# Mutating a nanobody against peptide-methionine (R)-S-oxide reductase

The target was a bacterial peptide-methionine (R)-S-oxide reductase.

Target sequence: MSNDQYREQLSDFEYHVLRQGGTERPYTGEYWDNEQTGVYTCRACGAKLFESDTKFDARCGWPSFYQPSEDANVTYIKDTSLGMERIEVRCGSCESHLGHVFQGEGFETPTDLRYCVNSISMRFEENAQAGQG

Starting nanobody, numbered sequentially along its chain: DVQLVESGGGLVQAGGSLRLSCAASGFRIIFYYMYWGRQAPGKGREWVSGINGIFGTTAYASSVKGRFTISRDNAKNTLYLQMNNLKPEDTALYYCARGRGLRPTGLAYWGQGTQVTVSS

All structures and binding outcomes described here were predicted by computation, and none was measured.

## 1. Y33N and F55V

In the binder's CDR1, Tyr33 grazed target Gln103, Gly104 and Thr111, while Phe55 in CDR2 lay against target Tyr76, Lys78 and Ile87. The Y33N/F55V variant was a poorer predicted binder, so the starting design remained the parent sequence. The variant could not be placed reliably, perhaps because two smaller side chains offered less packing surface than the rings.

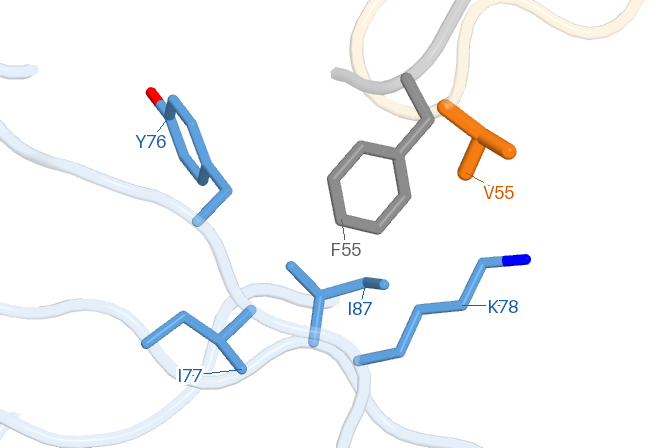
F55V is shown with the old side chain in gray, the new one in orange, and target Tyr76, Ile77, Lys78 and Ile87 in blue. Only one of the repeated predictions is pictured each time, with dashes for its possible hydrogen bonds; the text follows the consensus of the predictions, so the two can differ.

## 2. I54L and R100L

I54L altered a CDR2 residue that contacted target Tyr76 and Ile87 and made a backbone hydrogen bond to target Gln103. R100L removed a CDR3 arginine that hydrogen-bonded to the target backbone at Phe107 and Thr109. The pair underperformed in silico and was dropped. No dependable pose emerged, and neither mutation could be blamed separately.

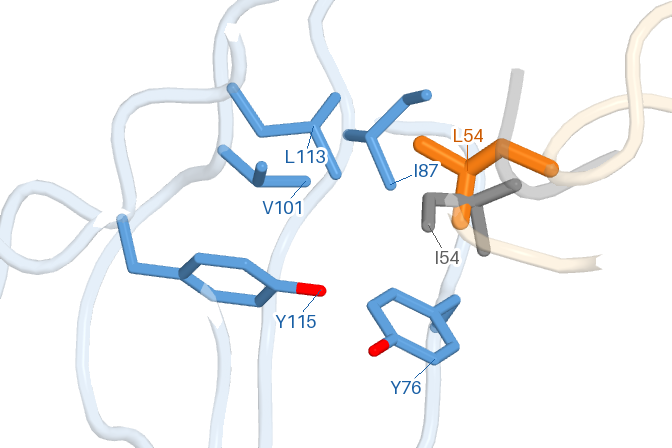
I54L is shown among target Tyr76, Ile87, Val101 and Leu113.

## 3. F31Y and I54G

F31Y added a hydroxyl to the CDR1 ring resting on target Gln67, Pro68 and Leu113, and I54G removed the side chain beside target Tyr76 and Ile87. Together they were predicted to impair binding severely and were rejected. The complex was uncertain, but glycine may have sacrificed hydrophobic packing and loosened CDR2.

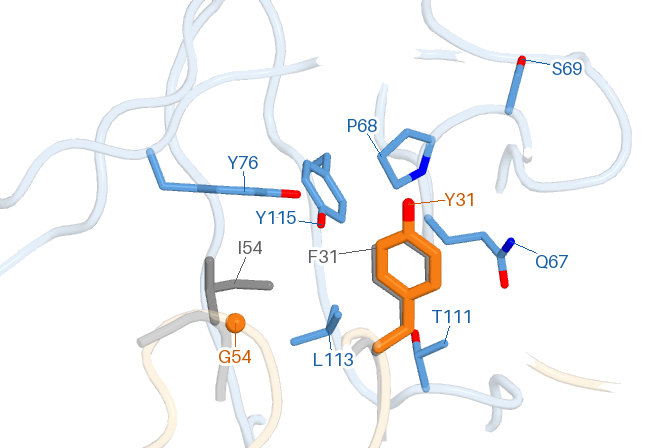
F31Y and I54G are laid onto the parent's pose near target Gln67, Pro68, Tyr76 and Leu113.

## 4. F31Y

F31Y was next made alone, again where binder Phe31 met target Gln67, Pro68 and Leu113. This variant was a better predicted binder and became the parent sequence. Tyr31 kept the same three partners, so its contacts did not explain the gain, although a hydroxyl might suit this partly polar patch. The result pointed to I54G as the liability in variant 3.

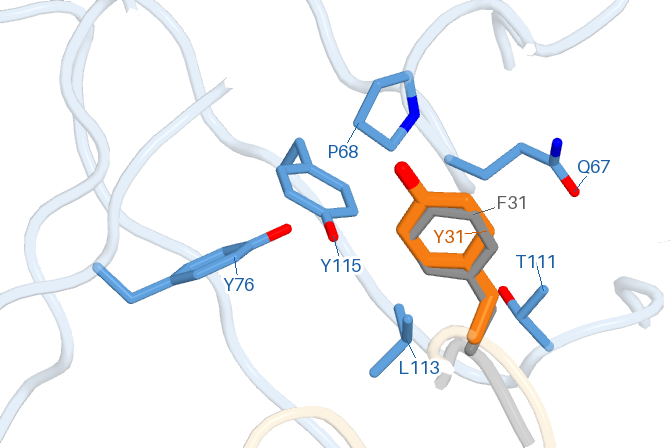
F31Y appears beside target Gln67, Pro68 and Leu113.

## 5. Y31S and R100K

Y31S took away the ring lying on target Gln67, Pro68 and Leu113. R100K replaced an arginine that now formed a salt bridge with target Glu108 as well as its hydrogen bonds. The variant underperformed badly in silico and gave no credible pose. Serine probably could not cover the ring's patch, and lysine retained the charge without arginine's hydrogen-bonding geometry.

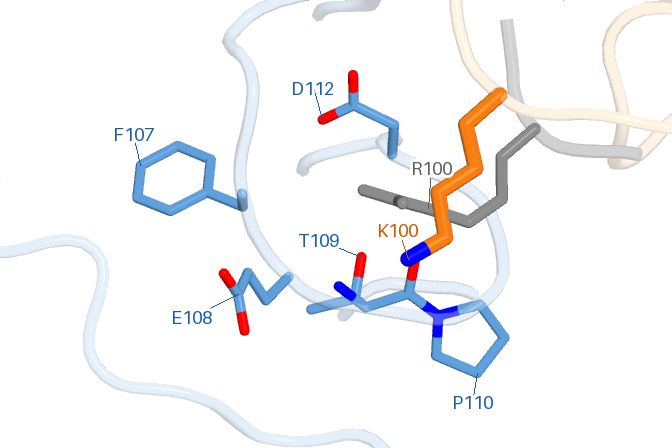
R100K is drawn with target Phe107, Glu108 and Thr109.

## 6. I54L

Binder Ile54 now touched target Tyr76 and Leu113, with its backbone bonded to target Gln103. I54L left predicted binding essentially unchanged and was not adopted. Leu54 contacted target Tyr76, Val101 and Leu113, and binder Asn52 gained a hydrogen bond to target Gln103. A similar aliphatic side chain was apparently tolerable in this background, which cast suspicion on R100L in variant 2.

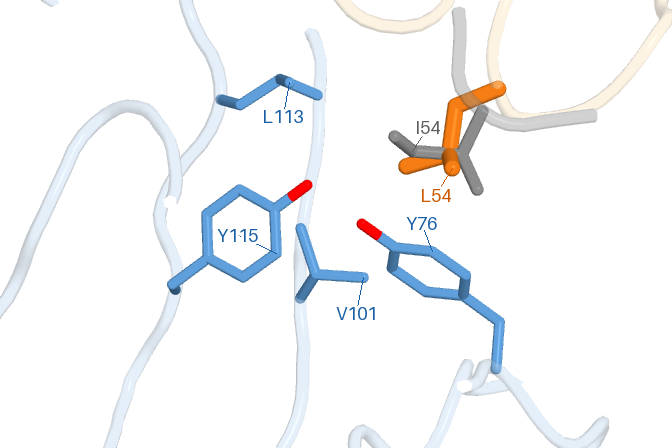
Target Tyr76, Val101, Leu113 and Tyr115 are shown around I54L.

## 7. Y31R and Y33F

Y31R put a charge in place of the ring against target Gln67, Pro68 and Leu113, while Y33F removed the hydroxyl from a residue leaning on target Gln103. The result was a much poorer predicted binder, with no trustworthy pose. As in variant 5, losing the ring at position 31 was a plausible cause, but it was not isolated.

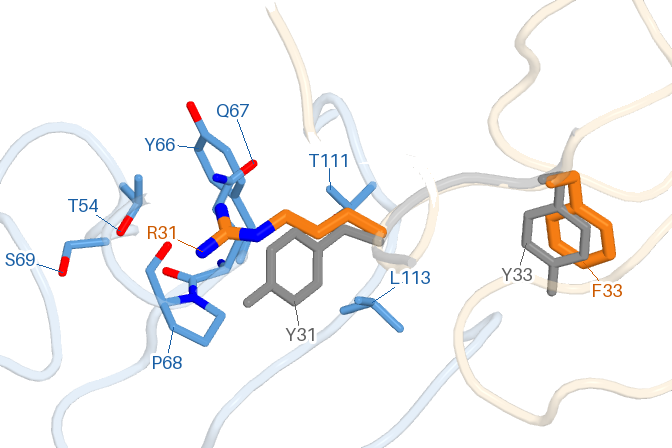
Y31R and Y33F are superimposed on the parent's pose near target Gln67, Pro68, Thr111 and Leu113.

## 8. R28N and R100A

Binder Arg28 in CDR1 only brushed target Glu70, whereas Arg100 engaged target Phe107, Glu108 and Thr109. R28N with R100A was predicted to impair binding greatly. No reliable complex was obtained. Because alanine could make none of the polar side-chain interactions of Arg100, that mutation seemed the likelier cause.

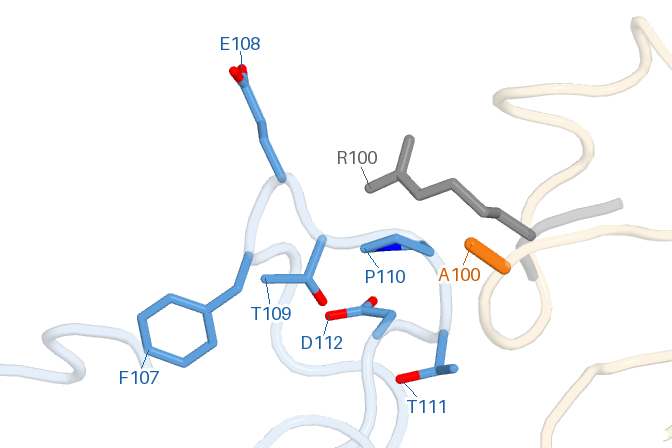
R100A is shown beside target Phe107, Glu108, Thr109 and Pro110.

## 9. T57I and P104D

T57I in CDR2 and P104D in CDR3 changed binder residues with no persistent target contact. The variant underperformed in silico and was set aside. Neither new residue engaged the target, but target Gln103 lost its hydrogen bond to the binder's Ile54 backbone and gained one to binder Asn52. The effect was presumably indirect, perhaps through loss of proline's restraint on CDR3.

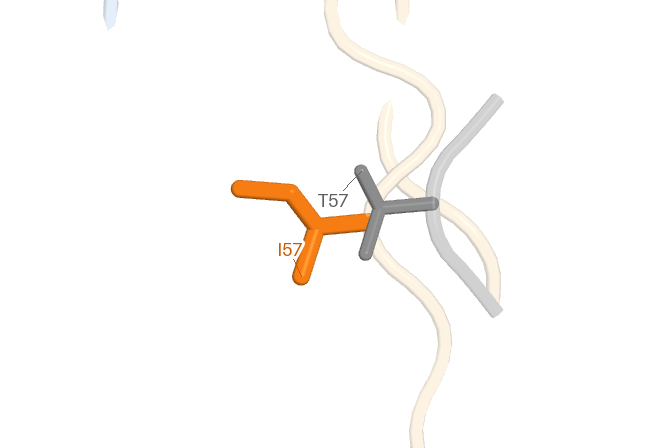
T57I is shown with no target residue near enough to draw.

## 10. Y31F and G101R

Y31F restored the original ring against target Gln67, Pro68 and Leu113, and G101R replaced a CDR3 glycine that lacked a steady partner. This was a poorer predicted binder than the parent sequence. Phe31 kept the same neighbors, and Arg101 found no lasting contact. Undoing the gain of variant 4 may have been enough to explain the decline.

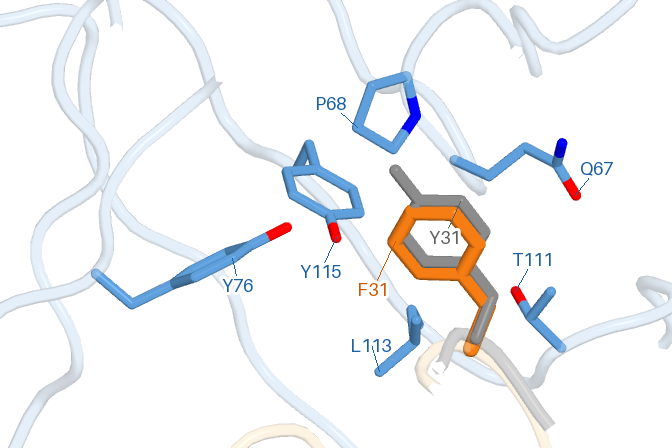
Y31F is drawn with target Gln67, Pro68 and Leu113.

## 11. R100I

R100I exchanged the arginine bonded to target Phe107, Glu108 and Thr109 for a branched hydrocarbon. The mutation was predicted to impair binding, and the parent sequence stood. Ile100 merely skimmed target Pro110, apparently too little to repay the lost hydrogen bonds and salt bridge.

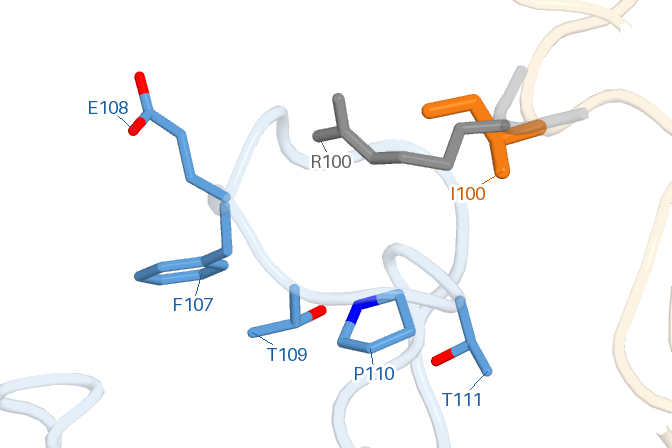
R100I appears near target Phe107, Glu108, Thr109 and Pro110.

## 12. G53L and I54Q

G53L enlarged a CDR2 glycine that lightly touched target Gln103, and I54Q made the side chain against target Tyr76 and Leu113 polar. In silico, the variant underperformed by a wide margin. Its placement was uncertain, but an amide may have suited that hydrophobic surface poorly, or leucine may have distorted the loop.

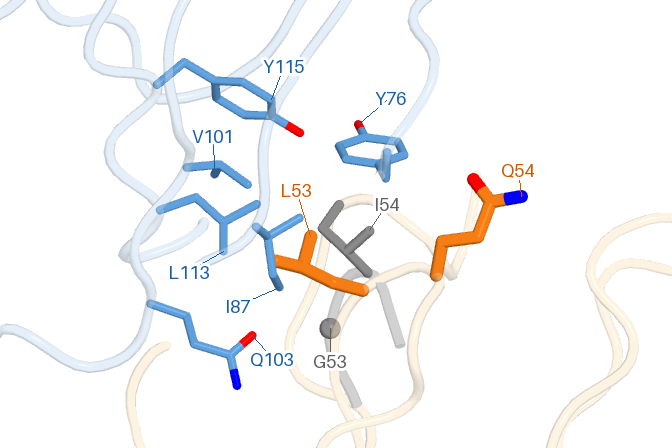
G53L and I54Q are shown with target Tyr76, Ile87, Gln103 and Leu113.

## 13. G53M and R100I

G53M replaced the same glycine near target Gln103, while R100I again removed the bonds to target Phe107, Glu108 and Thr109. The combination outperformed the parent sequence in silico, and both mutations were carried forward.

Ile100 now settled against target Thr111 and Asp112. Met53 had no steady target contact, yet binder Phe55 gained packing with target Val101 and Phe102, and binder Ile54 lost its backbone bond to target Gln103. Since R100I alone had been unfavorable, G53M made the difference, possibly by reshaping CDR2 and reseating the binder.

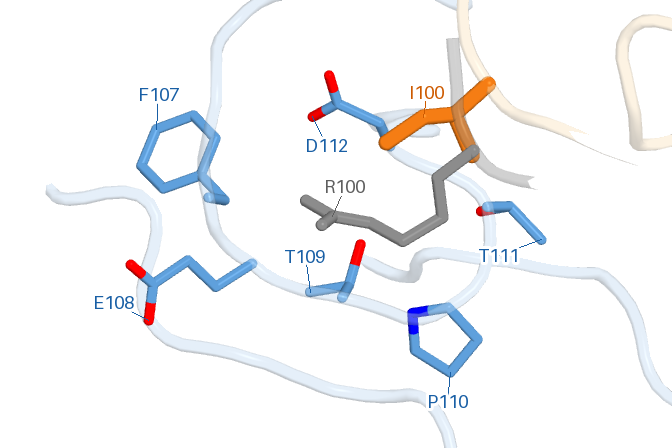
R100I is drawn alongside target Glu108, Pro110, Thr111 and Asp112.

## 14. I54P and I100L

In the new parent sequence, Ile54 rested on target Tyr76, and Ile100 on target Thr111 and Asp112. I54P with I100L produced a far poorer predicted binder that lacked a convincing pose. Proline may have strained the CDR2 backbone, although leucine's different branching could also have mattered.

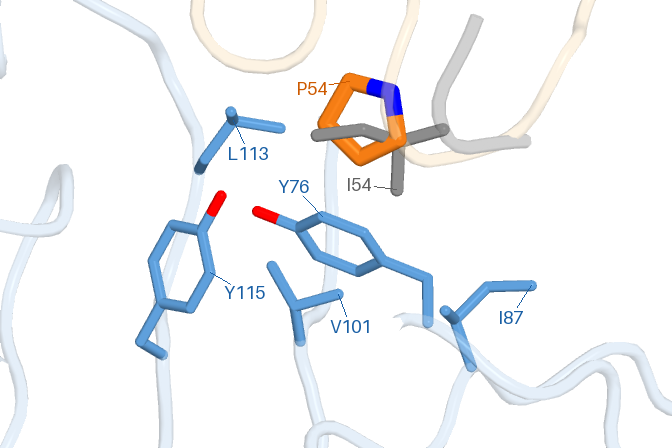
I54P is shown among target Tyr76, Ile87 and Val101.

## 15. T57I and G101R

T57I and G101R were combined at two binder positions that still had no stable target contact. They were predicted to improve binding and entered the parent sequence.

Arg101 lay against target Gly104 and formed a salt bridge with target Asp112. Ile57 just reached target Gln103, with which binder Tyr33 gained packing and a hydrogen bond. Charge pairing was an attractive explanation, but neither mutation was tested alone. Each had appeared in an unsuccessful variant, suggesting that the accompanying residues mattered.

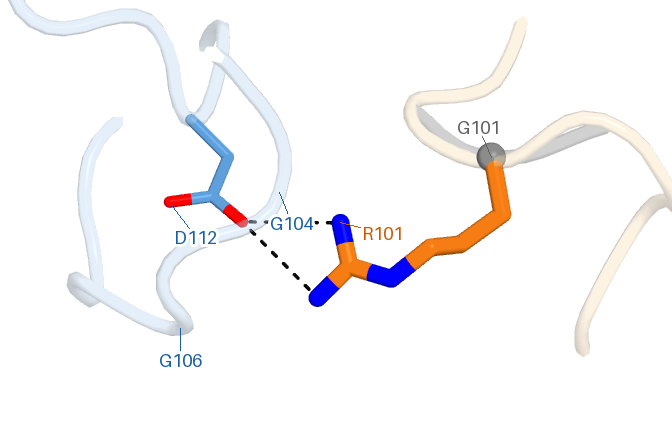
G101R appears with target Gly104, Gly106 and Asp112.

## 16. I30T and I54L

I30T changed a CDR1 residue that grazed target Tyr76, and I54L changed one packed against the same ring. The pair was predicted to impair binding sharply and was discarded. No secure pose was available to explain why. Leucine had been neutral in variant 6, so either Thr30 was costly or the altered background no longer accommodated Leu54.

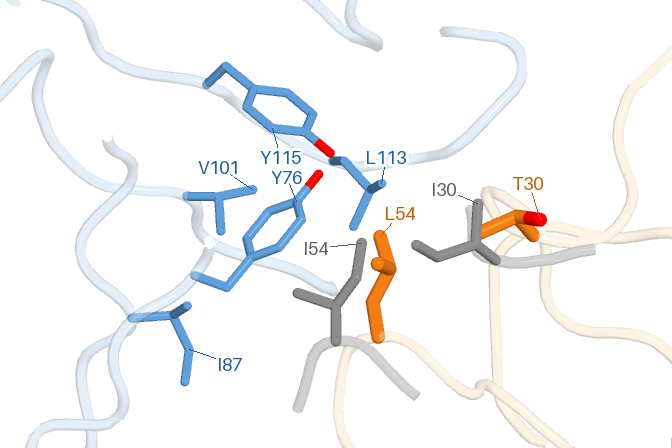
I30T and I54L are shown near target Tyr76, Ile87 and Leu113.

## The final design

Variant 15 was the best overall, carrying F31Y, G53M, T57I, R100I and G101R. It was a far better predicted binder than the starting nanobody, and its interface was modelled with moderate confidence.

Final sequence: DVQLVESGGGLVQAGGSLRLSCAASGFRIIYYYMYWGRQAPGKGREWVSGINMIFGITAYASSVKGRFTISRDNAKNTLYLQMNNLKPEDTALYYCARGIRLRPTGLAYWGQGTQVTVSS

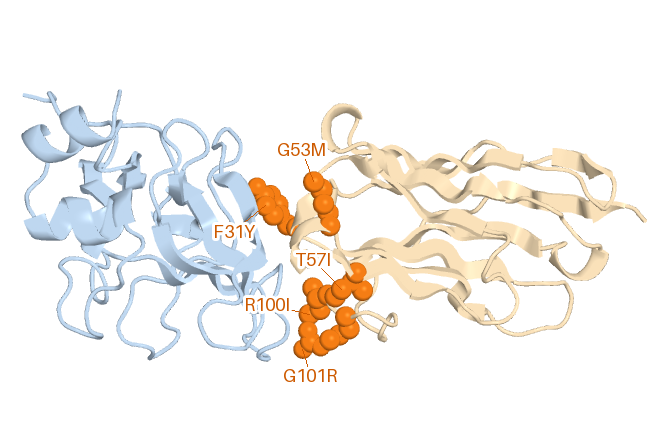
The whole final complex is shown with the target in pale blue, the binder in pale orange, and side chains that differ from the start as orange spheres.

## What the predictions favored

In CDR1, the predictions favored aromatic residues: Tyr31 on target Gln67, Pro68 and Leu113, and Tyr33 hydrogen-bonded to target Gln103. Binder Tyr32, never varied, covered target Thr111. In CDR2, they favored hydrophobic side chains, with aliphatic Ile54 on target Tyr76 and the Phe55 ring spanning target Ile87, Val101, Phe102, Gln103 and Leu113.

The preference in CDR3 depended on context. With Gly53 in the binder, position 100 was best served by arginine. With Met53, Ile100 fitted against target Thr111 and Asp112, and positively charged Arg101, introduced together with Ile57, paired with that aspartate.

The predictions argued against removing Arg100 without a compensating change. They also disfavored losing the rings at binder positions 31, 33 and 55, or placing glycine, proline or glutamine at 54, although that evidence came only from paired mutations.